A binder for this site on gluconokinase from Alphaproteobacteria has to satisfy several kinds of chemistry at once. The surface combines a glycine-rich loop, clusters of acidic side chains, scattered arginines and nonpolar patches built around methionine. Covering any of its polar groups displaces water, whose hydrogen bonds must then be replaced.

Target sequence: MEDYKKSVFVVMGVCGVGKTSVARALATCLPATYVEADDFHPEDNIEAMGRGHPLTDEMRRPWLNDLSQAIVDLSKQEATPAVVVACSALKRSYRDIIRSYVPHACFIFLSGSKDLIRERMVNRQDHFMPLELLDSQLEILQPPSSDELHINIDVSGAKTEIINQILRQIMPETVA

Starting binder sequence: MKKLTKEEIKKLNKAAYYLSKQAQNDNLEAAKEFIKKVPKEEKENYKEMLKLLAMHGEDDEKTEFFVEVYYELKKQ

The starting design is a 76-residue minibinder that meets the target mainly through helices 1, 3 and 4 and the loop joining the latter two. Each step compares one change with the baseline, the best design up to that point. All structures and binding effects described here are computed predictions, not experimental observations.

## Step 1: Tyr17Lys

Tyr17, in binder helix 1, rests against target Glu43. Tyr17Lys, when compared with the baseline, produces tighter predicted binding.

The lysine keeps the Glu43 contact and adds a salt bridge to target Glu47. A positive charge probably suits this acidic helix face better than an aromatic ring does. The change is carried forward.

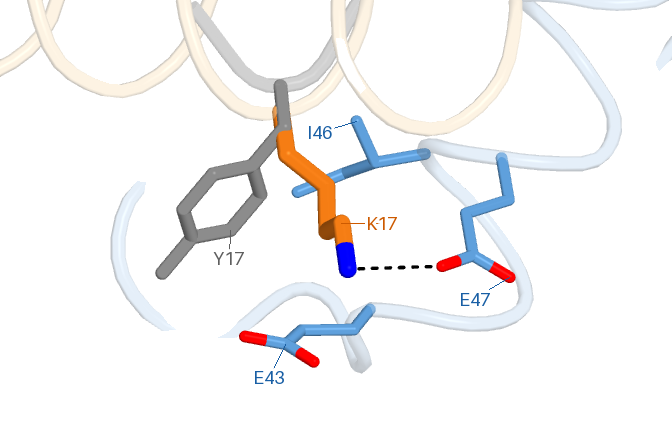
Tyr17Lys is shown with the old side chain in gray, the new one in orange, and target Glu43, Ile46 and Glu47 in blue. The close-ups each come from a single predicted structure, whose polar contacts are dashed; some don't hold up in repeat predictions, and the text doesn't count them.

## Step 2: Ile9Glu

Ile9, also in helix 1, lies against target Arg51. For this binder, Ile9Glu is predicted to hinder binding.

The binder adopts a different pose, in which the glutamate touches target Phe128 instead of pairing with Arg51. Losing the isoleucine's packing may contribute, although the rearrangement makes a local explanation uncertain. Ile9 stays.

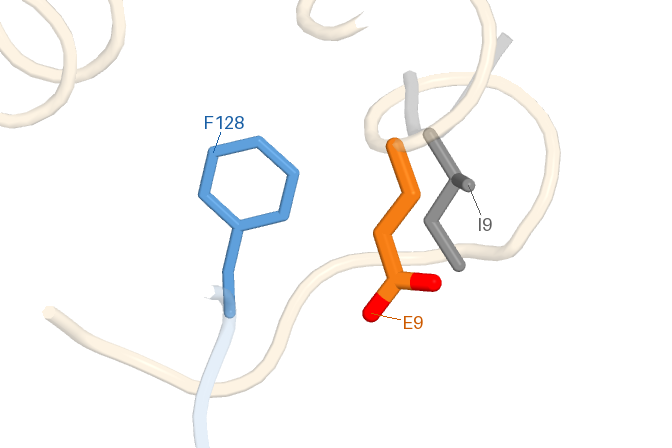
Ile9Glu is shown with target Phe128, the old binder superimposed on the new pose.

## Step 3: Ala16Ser

Ala16 in helix 1 touches target Ile46. The Ala16Ser substitution is about neutral with respect to predicted affinity.

Serine preserves that contact and hydrogen-bonds to the Ile46 backbone, while binder Met1 loses touch with target Arg51. The new bond may only repay the cost of removing water from the hydroxyl. The baseline keeps alanine.

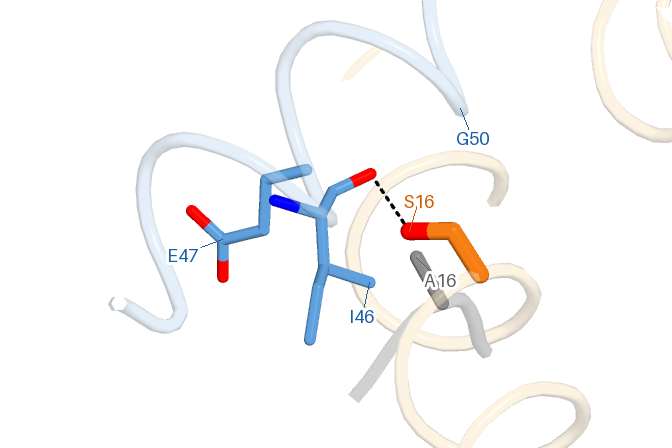
Ala16Ser is shown with target Ile46, Glu47 and Gly50.

## Step 4: Gly57Thr

Gly57, in the loop after binder helix 3, only grazes target Asp38 and Ser88. Modelling Gly57Thr suggests much better binding to the target.

Threonine hydrogen-bonds to Asp38. Binder Lys62 and Lys17 gain salt bridges to target Asp38 and Glu43, respectively, and binder Tyr71 meets target Met129, although binder Asp59 gives up its backbone bond to Asp38 and its packing against target Glu36. The added hydroxyl, perhaps together with a stiffer loop, is a plausible source of the gain. Thr57 joins Lys17 in the baseline.

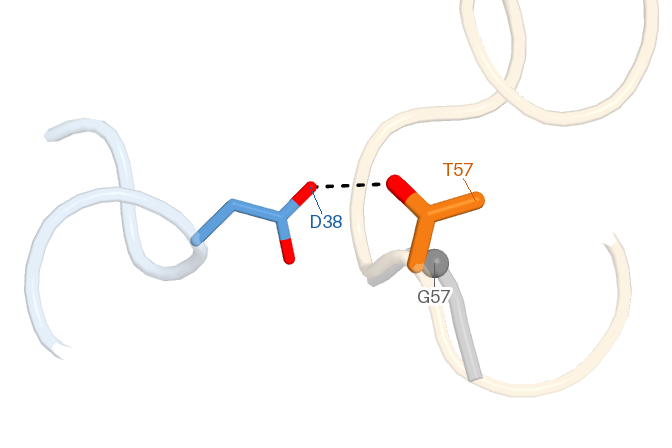
Gly57Thr is shown with target Asp38.

## Step 5: Asp59Leu

In the same loop, Asp59 hydrogen-bonds to target Thr20 and pairs with target Arg24, but lies near the like charge of target Glu36. Against the baseline, Asp59Leu produces much looser predicted binding.

Leucine packs against Thr20 and Glu36, and the bridge from binder Lys17 to target Glu43 disappears. The aspartate's polar interactions appear to be worth more than relief from repulsion. Asp59 is retained.

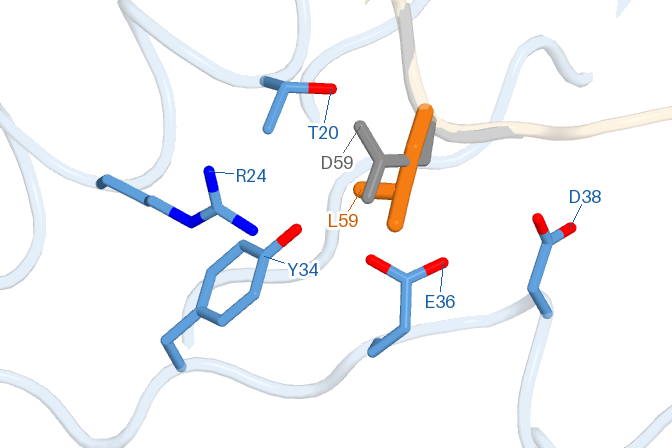
Asp59Leu is shown with target Thr20, Arg24, Tyr34, Glu36 and Asp38.

## Step 6: Leu12Phe

Leu12 in helix 1 contacts target Arg51. For this binder, Leu12Phe is predicted to help binding.

The phenylalanine merely brushes target Gly50, so direct contacts do not explain the gain. An effect on the binder's own packing is possible. Phe12 enters the baseline.

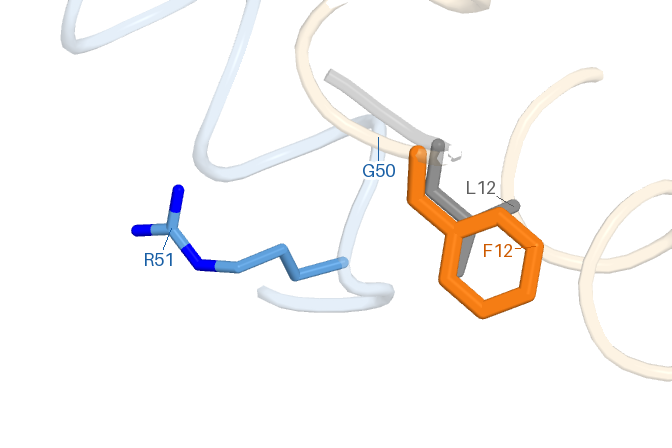
Leu12Phe is shown with target Gly50 and Arg51.

## Step 7: Met49Lys

The binder's Met49, in helix 3, sits against target Gly50. The Met49Lys substitution greatly reduces predicted affinity.

Lysine hydrogen-bonds to the Gly50 backbone and touches both Gly50 and target Arg51. Meanwhile, binder Leu4 and Asn13 lose their interactions with Arg51, and binder Ala16 leaves target Ile46. A charged group here seems to unsettle the surrounding interface. The change is set aside.

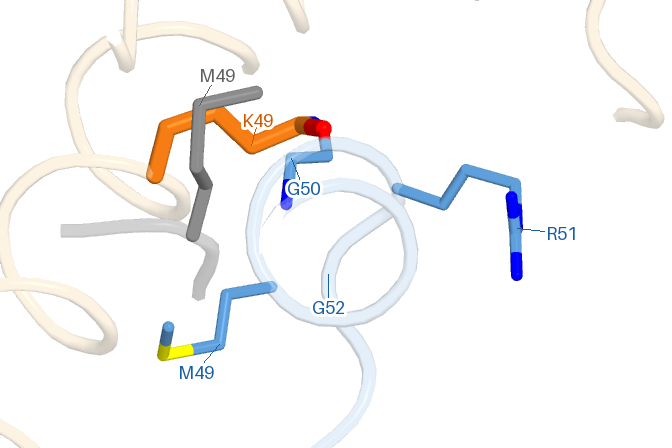
Binder Met49Lys is shown with target Met49, Gly50, Arg51 and Gly52.

## Step 8: Tyr70Trp

Tyr70 in helix 4 leans on target Met129. Modelling Tyr70Trp suggests essentially unchanged binding.

Tryptophan makes the same contact. Binder Lys51 gains packing against target Glu132, whereas binder Tyr71 loses its hold on Met129. Either aromatic side chain apparently covers the methionine adequately, and the baseline keeps Tyr70.

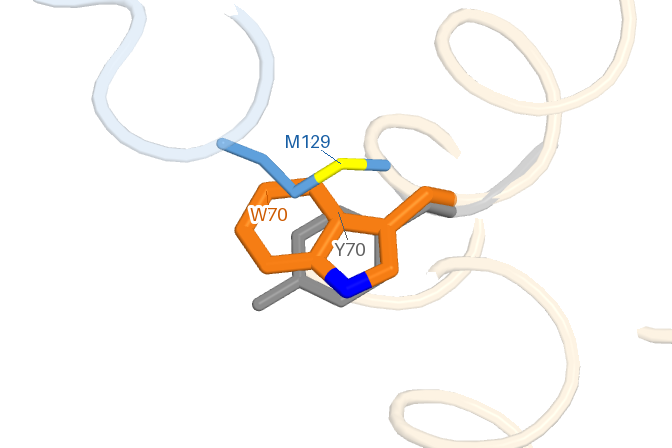
Tyr70Trp is shown with target Met129.

## Step 9: Asn13Lys

Asn13 in helix 1 touches target Glu47 and hydrogen-bonds to target Arg51. Compared with the baseline, Asn13Lys produces far looser predicted binding.

Lysine forms a salt bridge with Glu47, but also brings its positive charge close to Arg51. That repulsion probably outweighs the new pairing, which illustrates why a charge must be judged against all its neighbours. Asn13 stays.

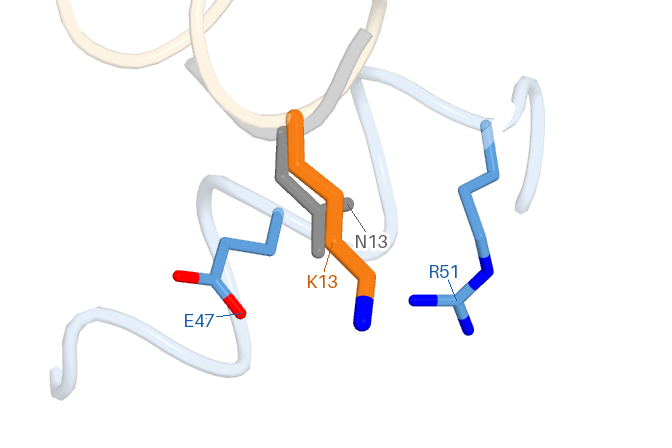
Asn13Lys is shown with target Glu47 and Arg51.

## Step 10: Met49Phe

Binder Met49 still rests on target Gly50 in the baseline. For this binder, Met49Phe is predicted to hinder binding severely.

The ring contacts Gly50 and the target's own Met49, but binder Asn13 loses its bond to target Arg51, and binder Lys17 separates from target Glu47. Since lysine and phenylalanine both disturb helix 1 contacts, the position may require a side chain that is at once nonpolar and flexible. Methionine remains.

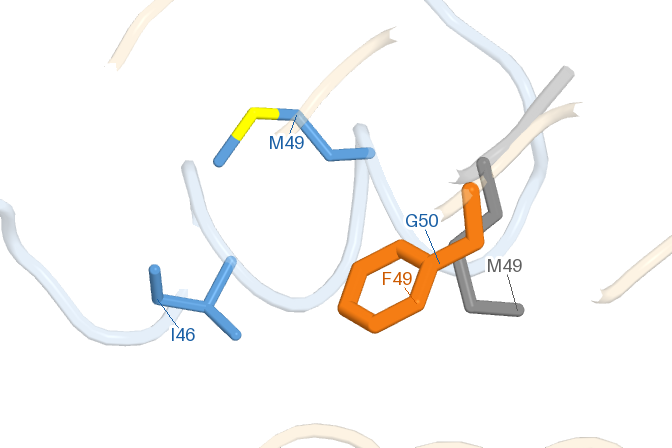
Binder Met49Phe is shown with target Ile46, Met49 and Gly50.

## Step 11: Glu68Tyr

Glu68 in helix 4 pairs with target Arg124 in the starting design but has no persistent partner in the baseline. The Glu68Tyr substitution is roughly neutral for predicted affinity.

Tyrosine finds no lasting contact either, which probably explains the indifference. Binder Met55 and Tyr71 lose contact with target Ser136 and His127, respectively, at no evident cost. Glu68 is kept.

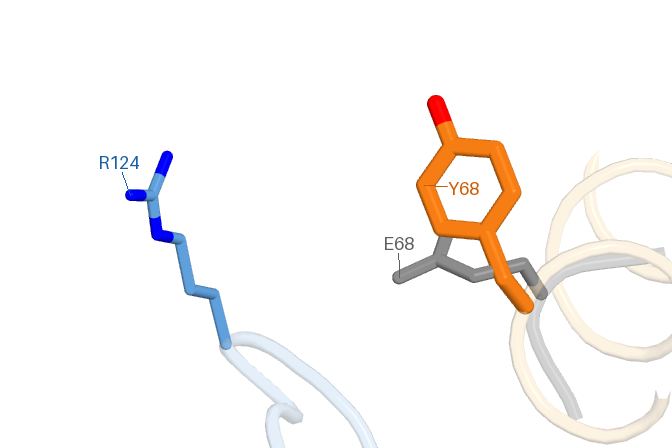
Glu68Tyr is shown with target Arg124.

## Step 12: Asp60Asn

Asp60, at the start of binder helix 4, hydrogen-bonds to the backbone of target Gly16, Gly18 and Lys19. It also forms a salt bridge with Lys19, while its own backbone bonds to target Thr20. Modelling Asp60Asn suggests much poorer binding.

Asparagine makes only a hydrogen bond to Lys19, and new contacts elsewhere, such as binder Gln24 with target Asp39, do not compensate. The two side chains are nearly the same shape, so charge is the likely cause: glycine-rich loops of this kind commonly cradle an anion with their backbone NH groups. Asp60 is retained.

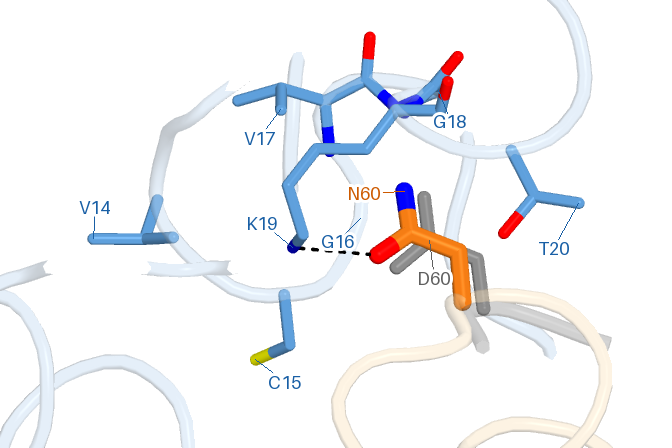
Asp60Asn is shown with the target segment from Val14 to Thr20.

## Step 13: Val67Asp

Val67 in helix 4 packs against target Met129 and Pro130. Relative to the baseline, Val67Asp produces about equivalent predicted binding.

Aspartate keeps both contacts and hydrogen-bonds to target His127, while binder Tyr71 loses its bonds to the backbone of target Phe128 and Met129. The gains and losses may cancel. The baseline is unchanged.

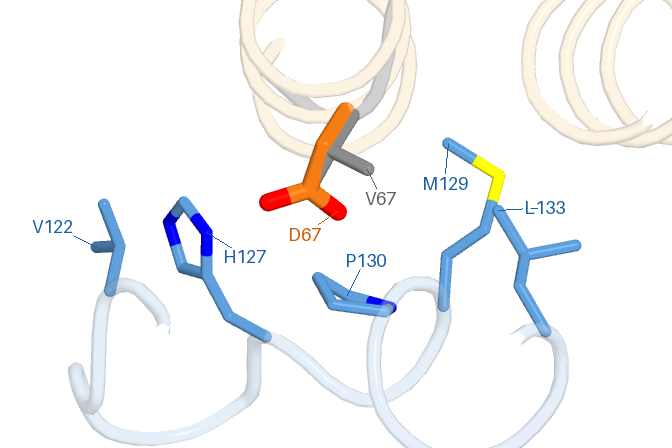
Val67Asp is shown with target Val122, His127, Met129, Pro130 and Leu133.

## Step 14: Val67Leu

The same valine, lying on target Met129 and Pro130, is now exchanged for a larger nonpolar residue. For this binder, Val67Leu is predicted to be about binding-neutral.

Leucine touches the same pair, although binder Lys51 and Tyr70 lose contact with Met129. With aspartate also tolerated, this position appears to be permissive. Val67 stays.

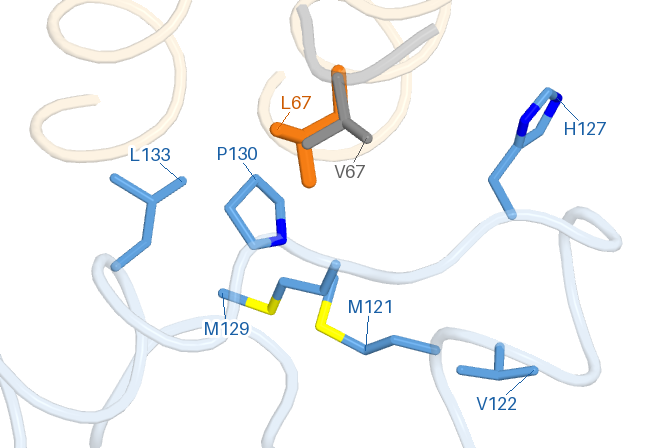
Val67Leu is shown with target Met121, Val122, His127, Met129, Pro130 and Leu133.

## Step 15: Asn13His

In the baseline, binder Asn13 contacts target Glu47 and hydrogen-bonds to target Arg51. The Asn13His substitution leaves predicted affinity about the same.

Histidine instead hydrogen-bonds to target Glu43 and lies against target Ile46 and Glu47, while binder Lys17 loses its bridge to Glu47. The Arg51 bond thus seems replaceable, which supports charge as the reason lysine fares poorly at position 13. The change is not adopted.

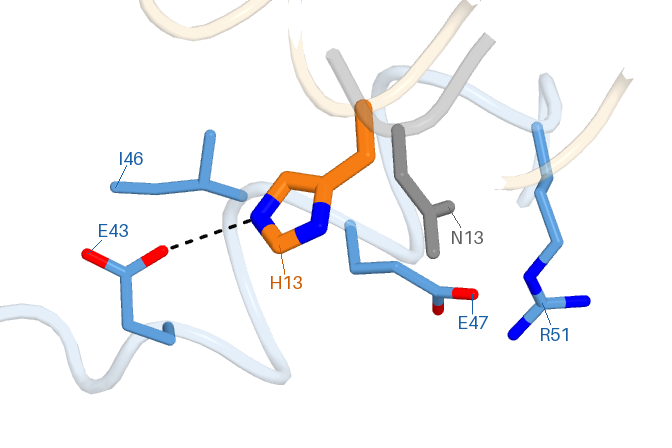
Asn13His is shown with target Glu43, Ile46, Glu47 and Arg51.

## The resulting design and the target's preferences

The best design in the series is Tyr17Lys + Gly57Thr + Leu12Phe. It is predicted to bind far better than the starting design, and its interface is modelled with confidence.

Final binder sequence: MKKLTKEEIKKFNKAAKYLSKQAQNDNLEAAKEFIKKVPKEEKENYKEMLKLLAMHTEDDEKTEFFVEVYYELKKQ

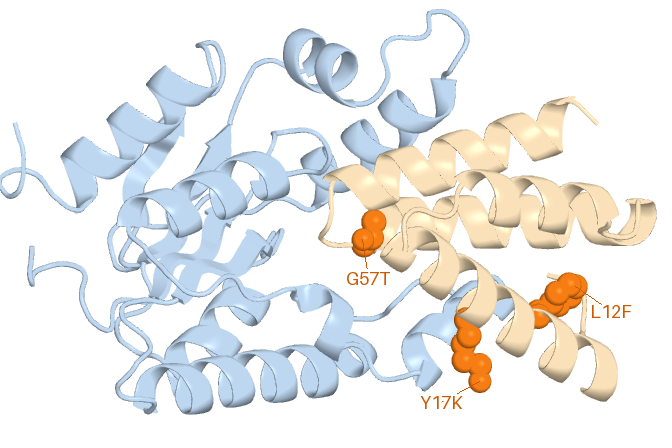
The final complex is shown with the target in pale blue, the binder in pale orange, and side chains that differ from the start as orange spheres.

The predictions favor a polar segment at binder positions 57 to 60: threonine to bond with target Asp38, aspartate at 59 beside target Thr20, and a carboxylate at 60 for the glycine-rich loop. They also favor flexible, nonpolar methionine at 49 against target Gly50. In helix 1 they prefer lysine at 17 facing target Glu43 and Glu47, isoleucine at 9 against target Arg51, a largely uncharged polar residue at 13 and, for unclear reasons, phenylalanine at 12. Binder Leu52, Met55, His56 and Glu58 make extensive modelled contacts too, although no step tests them.

Binder positions 16, 67, 68 and 70 tolerate the replacements tried without gaining from them. The predictions argue against neutralizing Asp60, making position 59 nonpolar, placing lysine at 13 or 49 near target Arg51, or introducing phenylalanine at 49 or glutamate at 9.